Designing a minibinder against archaeal elongation factor 1-beta

The target is archaeal elongation factor 1-beta: MGKVAVSFKVMPSDETKDLVAIEKGLKEDLSKNYTLGKSSIEELAFGIKVLKLIVIMGDEGGLVDSVEQRIRSFQDVGEVEVEEVSLIS

The starting binder is: MKLTVEQRYDLIDELLDEIIENFSEEDRELFAGLSEAGLKEAMRVRTLIYLGRIARENGGVTRQDIRDALSEDGEEDFREALRAQIEARKAALQ

Structure prediction before any mutation:
């Protein structure tokens, strides 16, 4: 059974939200069921920040969408995008 | 009429390309320190955060909501945000 590394771009619900707190909460929640890869908070122009987070999961149909929706439902998370899905085994 | 997520992203992308293509000489000087791709990505993310709030409040976004966000007033908001960041950076160096 193969595994995939899924890269998520996580945007806050508004510019005032603390992505450090969001990162901590997401890692605590997701690590219960998934192996987590690298995460980082990246600053863009205009002082805007995004959280990049890698989640390792099985390659089952619908699982990427399920994880995306879980992240989207998290407190202070606004938009979530899947940037990349990479087979690792 | 509310847009699908794909329709939202497509329209935002189209309008941002149009804004960047129509930059004045002053705009080009203001943004000269950024790559075009980096600038567009930052503009896109700022727009998505704003429209996400509208979507949550109204149960979605319309084509007009996006056009309003990226109107001449929205374009001036990008300029003001960049000027503020530049000023903050200068103050931090002192």
């Amino acid at each position: 059974m193969g595994k995939v590394a899924v890269s998520f771009k996580v945007m806050p619900s508004d510019e005032t939200k603390d992505l450090v707190a969001i990162e901590k909460g997401l890692k605590e929640d997701l690590s219960k069921n998934y192996t987590l890869g690298k995460s980082s908070i990246e600053e863009l122009a205009f002082g805007i920040k995004v959280l990049k987070l890698i989640v390792i999961m099985g390659d089952e149909g619908g699982l990427v969408d399920s994880v995306e929706q879980r992240i989207r439902s998290f407190q202070d998370v606004g938009e979530v995008e899947v940037e990349e899905v990479s087979l690792i085994s | 009429m509310k847009l699908t997520v794909e329709q939202r992203y497509d329209l935002i992308d189209e309008l941002l390309d149009e804004i960047i293509e129509n930059f004045s000489e002053e705009d080009r000087e203001l943004f000269a320190g950024l790559s075009e791709a980096g600038l567009k990505e930052a503009m896109r993310v700022r727009t998505l955060i704003y429209l996400g709030r509208i979507a949550r409040e109204n149960g979605g976004v319309t084509r007009q909501d996006i056009r309003d966000a990226l109107s001449e007033d929205g374009e001036e908001d990008f300029r003001e945000a960049l000027r503020a960041q530049i000023e903050a950076r200068k103050a931090a160096l002192q």

Every structure and binding outcome here is a computed prediction, not a measurement.

The first trial puts phenylalanine in place of the binder's Tyr9 and glutamate in place of Arg46. Tyr9, in helix 1, rests against target Glu81, while Arg46, in helix 3, forms a salt bridge with target Glu15 and lies along target Ile48. The pair ranks far worse, with no reliably modelled complex. Glutamate may be repelled by Glu15, though either change could contribute.

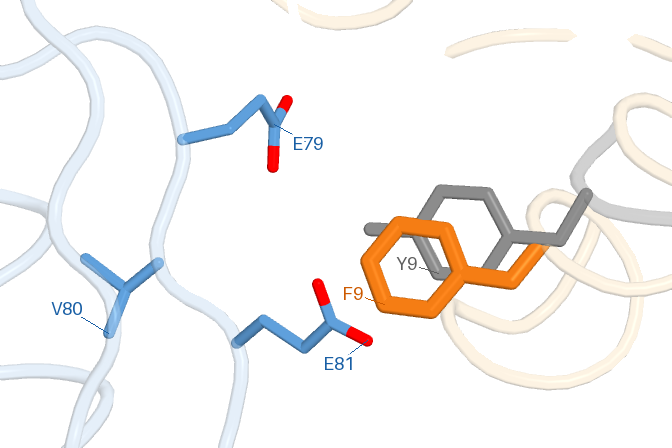
Phenylalanine in place of Tyr9 near target Glu79, Val80 and Glu81, with the old side chain gray, the new one orange and target residues blue. Here and below, any dashes link polar atoms that lie close in one sampled model; some don't hold up in repeat predictions, and the text doesn't count them.

Next come two changes in binder helix 3: glutamine in place of Ala42, which touches target Ala45 and Phe46, and tyrosine in place of Arg56, which hydrogen-bonds to the backbone of target Ser13. Together they are predicted to impair binding severely. The binder's placement becomes too uncertain to read contacts from, though crowding at 42 is one possibility.

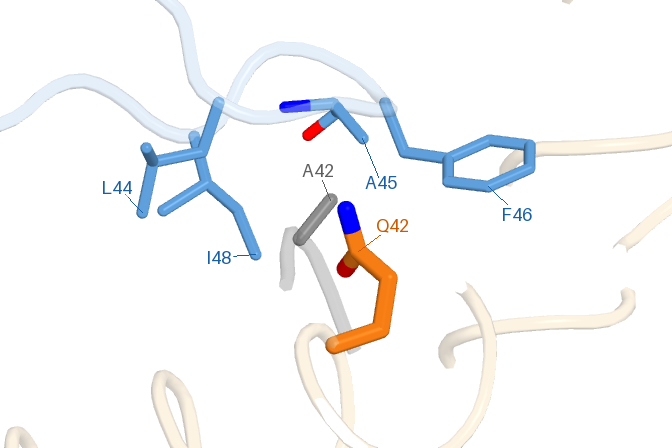
Glutamine in place of Ala42, near target Leu44, Ala45, Phe46 and Ile48.

Alanine in place of Glu41 alters a helix 3 residue that forms a salt bridge with target Lys9. This design ranks worse. Alanine makes no lasting contact with the target, so the lost charge pair is the likely cost.

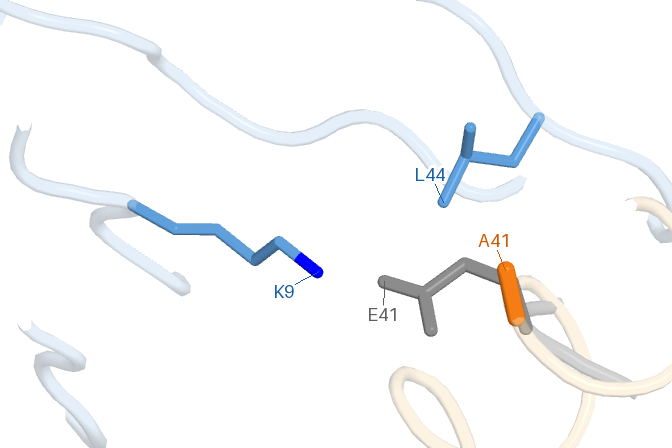
Alanine in place of Glu41, near target Lys9 and Leu44.

The fourth trial has phenylalanine in place of both Arg46, the partner of target Glu15, and Ala81, which touches target Phe46 from helix 5. The design is predicted to bind far worse and yields no trustworthy arrangement of the two proteins. Lost charge at 46 or added bulk at either site could be responsible.

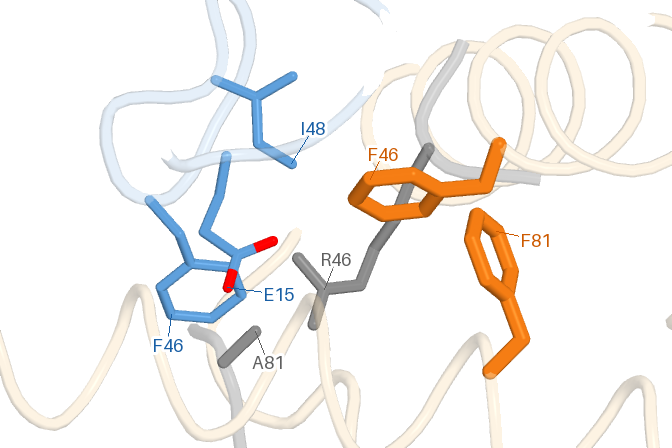
Phenylalanine in place of Arg46 and Ala81, near target Glu15, Phe46 and Ile48.

Glycine in place of Ala42 removes the methyl group that meets target Ala45 and Phe46. The change is predicted to improve binding, and this design becomes the incumbent, the best so far and the base for further changes. Glycine only grazes the target, but binder Gln85 gains hydrogen bonds to target Glu43 and the Leu44 backbone, and binder Ile49 reaches target Met11. Glycine usually destabilizes a helix, yet here it may let the target's Phe46 loop settle closer.

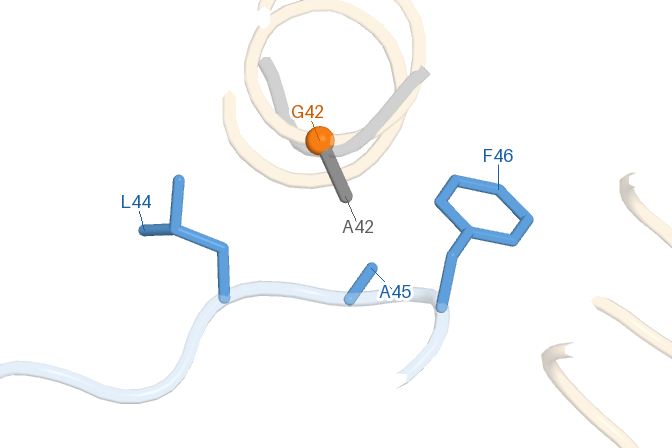
Glycine in place of Ala42, near target Leu44, Ala45 and Phe46.

Then comes arginine in place of Val5, a helix 1 residue with no consistent target contact. It ranks better and joins Gly42 in the incumbent. Arg5 forms a salt bridge with target Glu79, and binder Tyr9 and Arg56 gain contacts with the same glutamate. That attraction apparently outweighs lying against the like charge of target Arg72.

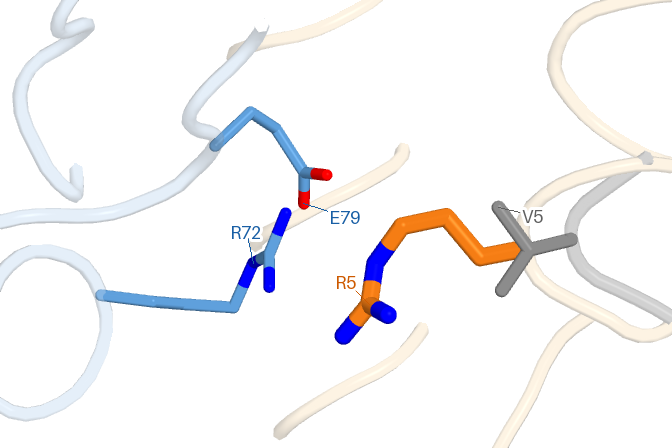
Arginine in place of Val5, near target Arg72 and Glu79.

With alanine in place of Arg89, the change falls on a helix 5 residue that pairs with target Glu43 in the incumbent. It is expected to hurt binding. The salt bridge disappears, and binder Gln85 loses contacts with target Leu44 and Ala45, suggesting that the arginine helps hold this helix against the target.

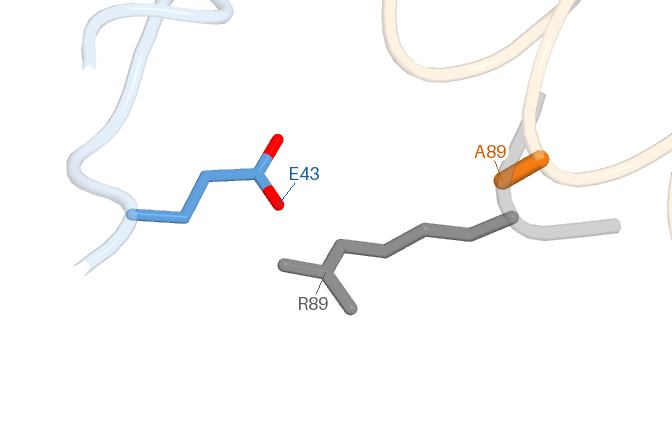
Alanine in place of Arg89, near target Glu43.

The eighth trial tests histidine in place of Gly52, which brushes target Glu79 from helix 3. The design ranks about the same, and the incumbent stays. Histidine finds room against target Ser13 and Gly78, but contacts made by binder Arg5, Tyr9 and Ile49 shift, and the gains and losses may simply cancel.

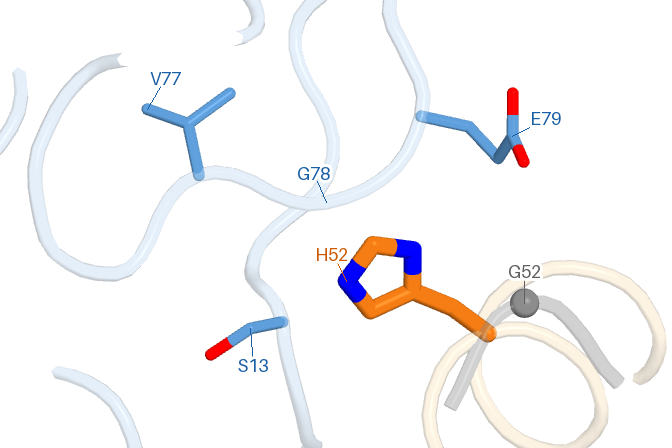
Histidine in place of Gly52, near target Ser13, Val77, Gly78 and Glu79.

Isoleucine goes in place of both Leu39 in helix 3 and Leu82 in helix 5, each of which touches target Phe46. The combination is predicted to be damaging. Both isoleucines still reach the ring, but binder Arg89 loses its salt bridge to target Glu43. Branching nearer the backbone may shift the helices, although the two changes cannot be separated.

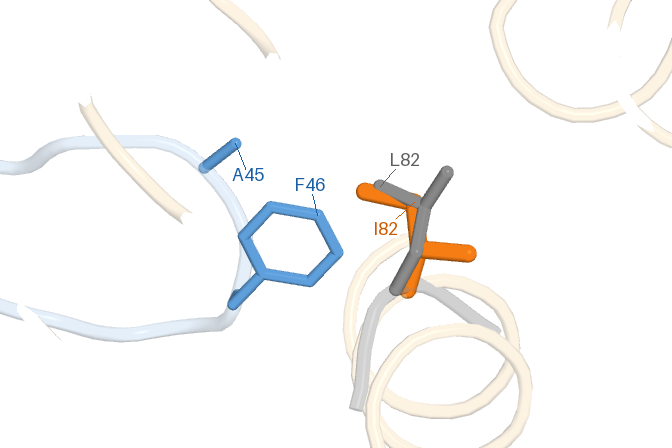
Isoleucine in place of Leu82, near target Ala45 and Phe46.

Lysine in place of Arg44 comes with threonine in place of Arg46, both in helix 3. Arg44 pairs with target Glu81 close to target Lys9, and Arg46 now contacts target Glu15, Ile48 and the Phe46 backbone. The result ranks far worse. Lys44 keeps its salt bridge, whereas Thr46 loses Glu15 and scarcely reaches the other two. Binder Arg56 and Arg89 also lose salt bridges. The shortening at 46 looks the likelier cause, but is not tested alone.

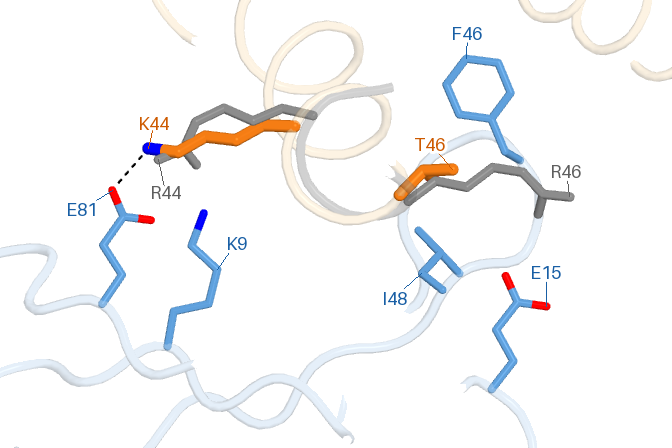
Threonine in place of Arg46 and lysine in place of Arg44, near target Lys9, Glu15, Phe46, Ile48 and Glu81.

Phenylalanine in place of Tyr9 now appears by itself. In the incumbent, the tyrosine lies against target Glu79 and Glu81 and hydrogen-bonds to Glu79. The variant is predicted to bind worse. The ring keeps both neighbours, but the hydrogen bond goes, as does binder Arg56's bridge to Glu79. Although binder Arg5 gains contacts, this acidic patch seems to prefer a ring with a hydroxyl.

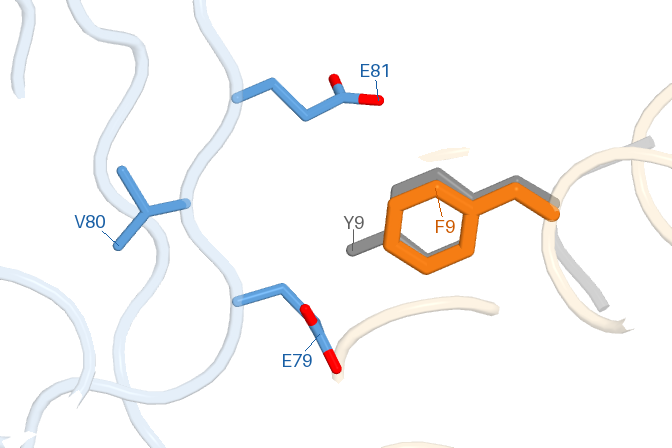
Phenylalanine in place of Tyr9, near target Glu79, Val80 and Glu81.

The twelfth trial combines glutamate in place of Arg8, a helix 1 partner of target Glu79, with valine in place of Ile49, which covers target Met11, Pro12 and Asp14 from helix 3. These changes are predicted to impair binding. Glu8 has no stable partner, Val49 makes only glancing contact, and binder Tyr9 and Arg56 lose contacts with Glu79. Reversed charge and looser packing could both matter.

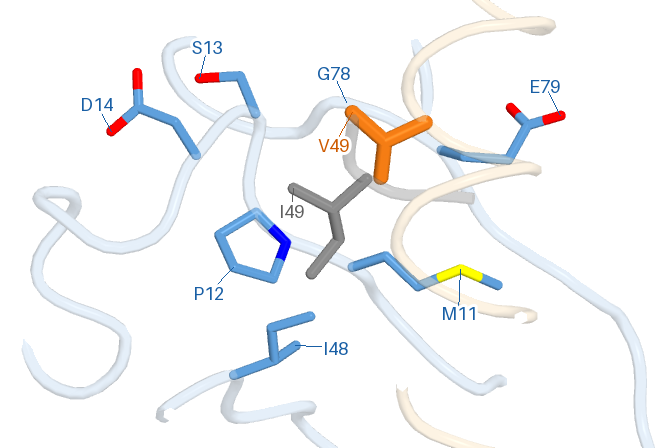
Valine in place of Ile49, near target Met11, Pro12, Ser13 and Asp14.

Asparagine in place of Gln85 is tried alongside phenylalanine in place of Tyr9, the hydrogen-bond partner of target Glu79. From helix 5, Gln85 hydrogen-bonds to target Glu43 and the backbone of Leu44 and Phe46. The design ranks worse. The shorter asparagine loses those bonds and just touches Phe46, but Phe9 alone also ranks worse, so the cost of asparagine is unclear.

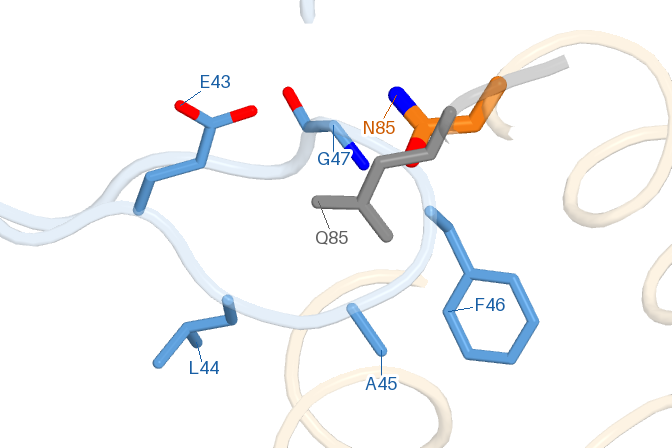
Asparagine in place of Gln85, near target Glu43, Leu44, Ala45, Phe46 and Gly47.

Arginine in place of Gly42 puts a long side chain where the binder skims target Leu44, Ala45 and Phe46. It is expected to hurt binding badly. Arg42 hydrogen-bonds to the target's Phe46 backbone and touches Ile48, but binder Phe31 loses Phe46, and binder Arg8 and Tyr9 lose contacts with target Glu79. The bulk probably pushes the wider interface out of position.

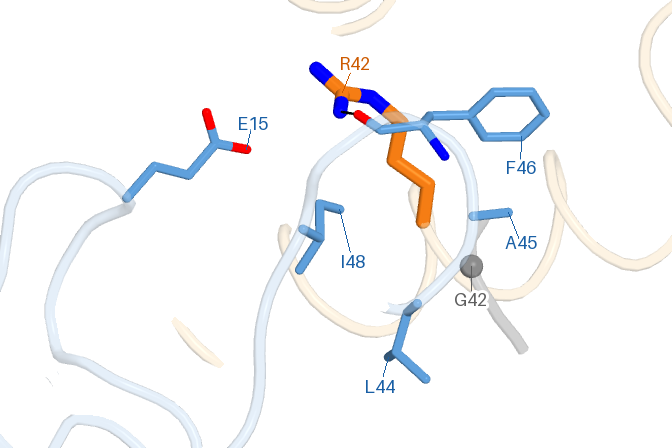
Arginine in place of Gly42, near target Glu15, Leu44, Ala45, Phe46 and Ile48.

The next change is tryptophan in place of Val45, a helix 3 residue nestled among target Met11, Leu44, Ile48 and Val50. This ranks far worse. Tryptophan keeps Met11 but otherwise lies against target Lys9, Glu79 and Glu81, and binder Tyr9 loses its contact with Glu81. The ring appears too large for the hydrophobic pocket and ends up among charged residues.

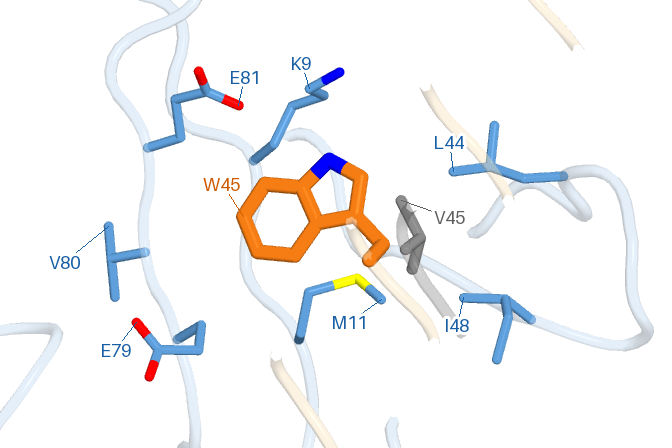
Tryptophan in place of Val45, near target Lys9, Met11, Leu44, Ile48, Glu79 and Glu81.

In the sixteenth trial, helix 5 takes arginine in place of Ala81 and glutamine in place of Leu82, both of which touch target Phe46. The pair is predicted to be advantageous, and both enter the incumbent. Each still meets the ring, and Arg81 adds a salt bridge to target Glu15. Binder Arg5 and Tyr9 also gain hydrogen bonds. The new charge pair is a plausible reason, though neither change is tested alone.

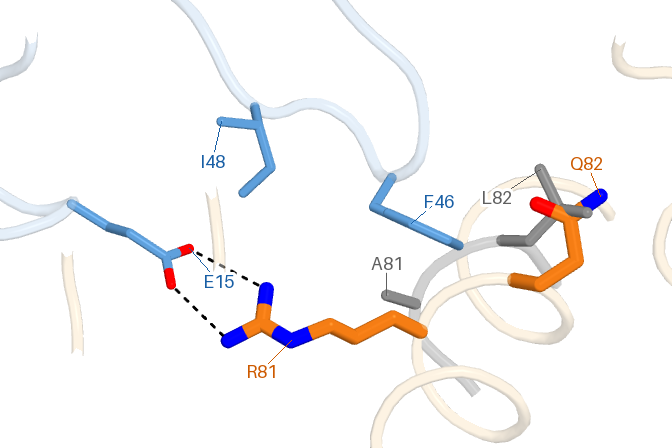
Arginine in place of Ala81 and glutamine in place of Leu82, near target Glu15, Phe46 and Ile48.

Alanine in place of Leu39, which touches target Phe46, is paired with lysine in place of Arg46, which contacts target Glu15 and Ile48. The changes are predicted to be tolerated, with no clear gain, and are not kept. Ala39 hardly reaches Phe46, but binder Leu34 now meets it. Lys46 keeps Ile48 and loses the salt bridge. Its retained length and charge, with binder Arg81 available to Glu15, may soften that loss.

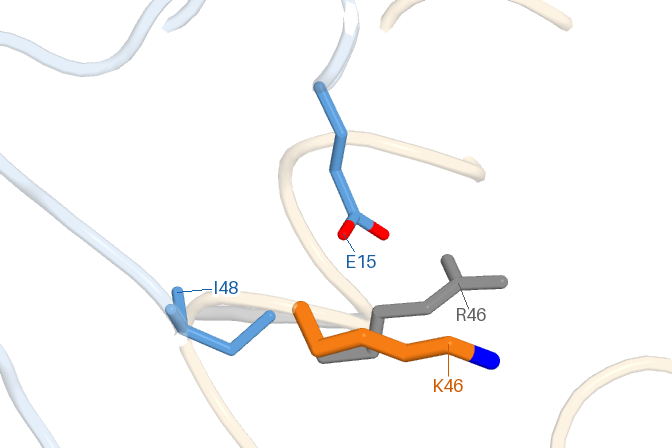
Lysine in place of Arg46, near target Glu15 and Ile48.

Threonine in place of Gly42 comes with glutamate in place of Gln85. The glycine skims the target's Phe46 loop, and in this incumbent the glutamine simply rests against Phe46. The design is predicted to bind worse. Thr42 gains contacts with target Leu44, Ala45, Phe46 and Ile48, but Glu85 and binder Met43 lose the ring. Crowding at 42 would fit the earlier trials, though a new negative charge near target Glu43 may contribute.

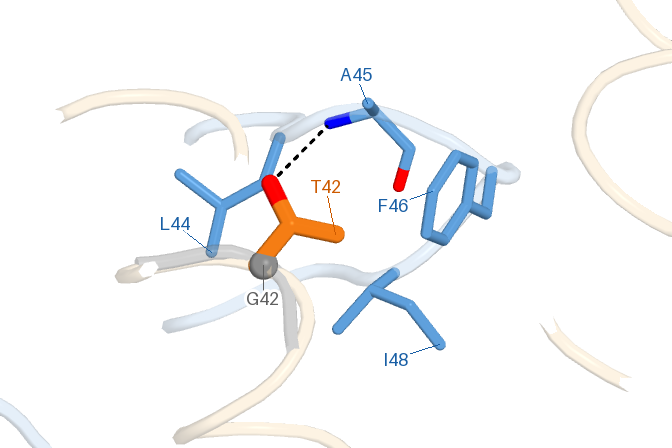
Threonine in place of Gly42, near target Leu44, Ala45, Phe46 and Ile48.

Valine in place of Gln85 changes that same neighbour of target Phe46 on its own. The ranking is essentially unchanged, so glutamine stays. Valine also touches the ring, suggesting that a polar side chain is not essential here in this design.

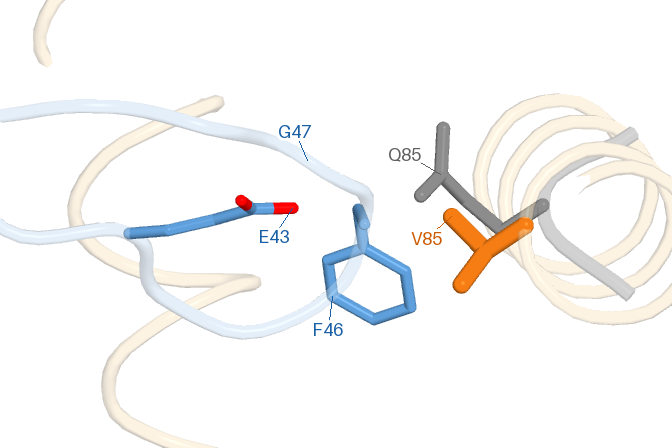
Valine in place of Gln85, near target Glu43, Phe46 and Gly47.

The best design overall comes from the sixteenth trial and carries Arg5, Gly42, Arg81 and Gln82. It ranks far better than the start, and its interface is predicted with confidence.

Its sequence is: MKLTREQRYDLIDELLDEIIENFSEEDRELFAGLSEAGLKEGMRVRTLIYLGRIARENGGVTRQDIRDALSEDGEEDFRERQRAQIEARKAALQ

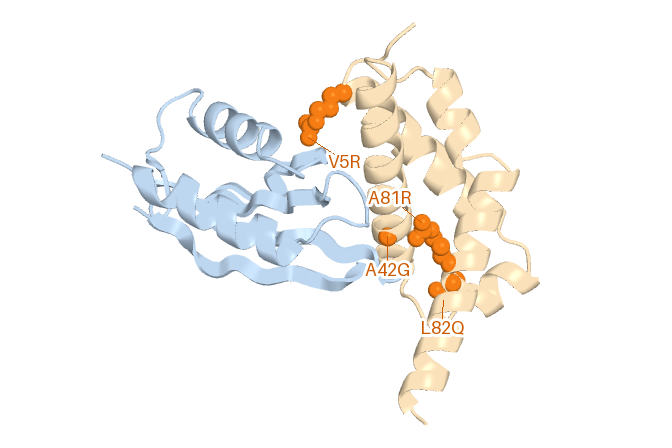
The final complex, with the target pale blue, the binder pale orange and side chains that differ from the start as orange spheres.

The predictions favor a binder that surrounds the target's Phe46 while leaving its loop room. Binder positions 31, 39, 43, 78, 81, 82 and 85 line the ring, mixing hydrophobic residues with long polar ones, and glycine does best of the residues tried at 42. Binder Val45 suits the pocket formed by target Met11, Leu44, Ile48 and Val50, with binder Leu48 and Ile49 extending the hydrophobic contact.

Around this core, the predictions favor complementary charges: binder arginines at 5 and 8 for target Glu79, at 44 for target Glu81, at 46 and 81 for target Glu15, and at 89 near target Glu43, plus binder Glu41 for target Lys9. Position 9 prefers tyrosine, and 46 seems to need a long, positive side chain, though it only changes in pairs. The things to avoid are bulk at 42 or 45, loss of the hydroxyl at 9, and removal of the charge at 41 or 89. Extra contacts at one residue are a poor guide when they come at the expense of the rest of the interface.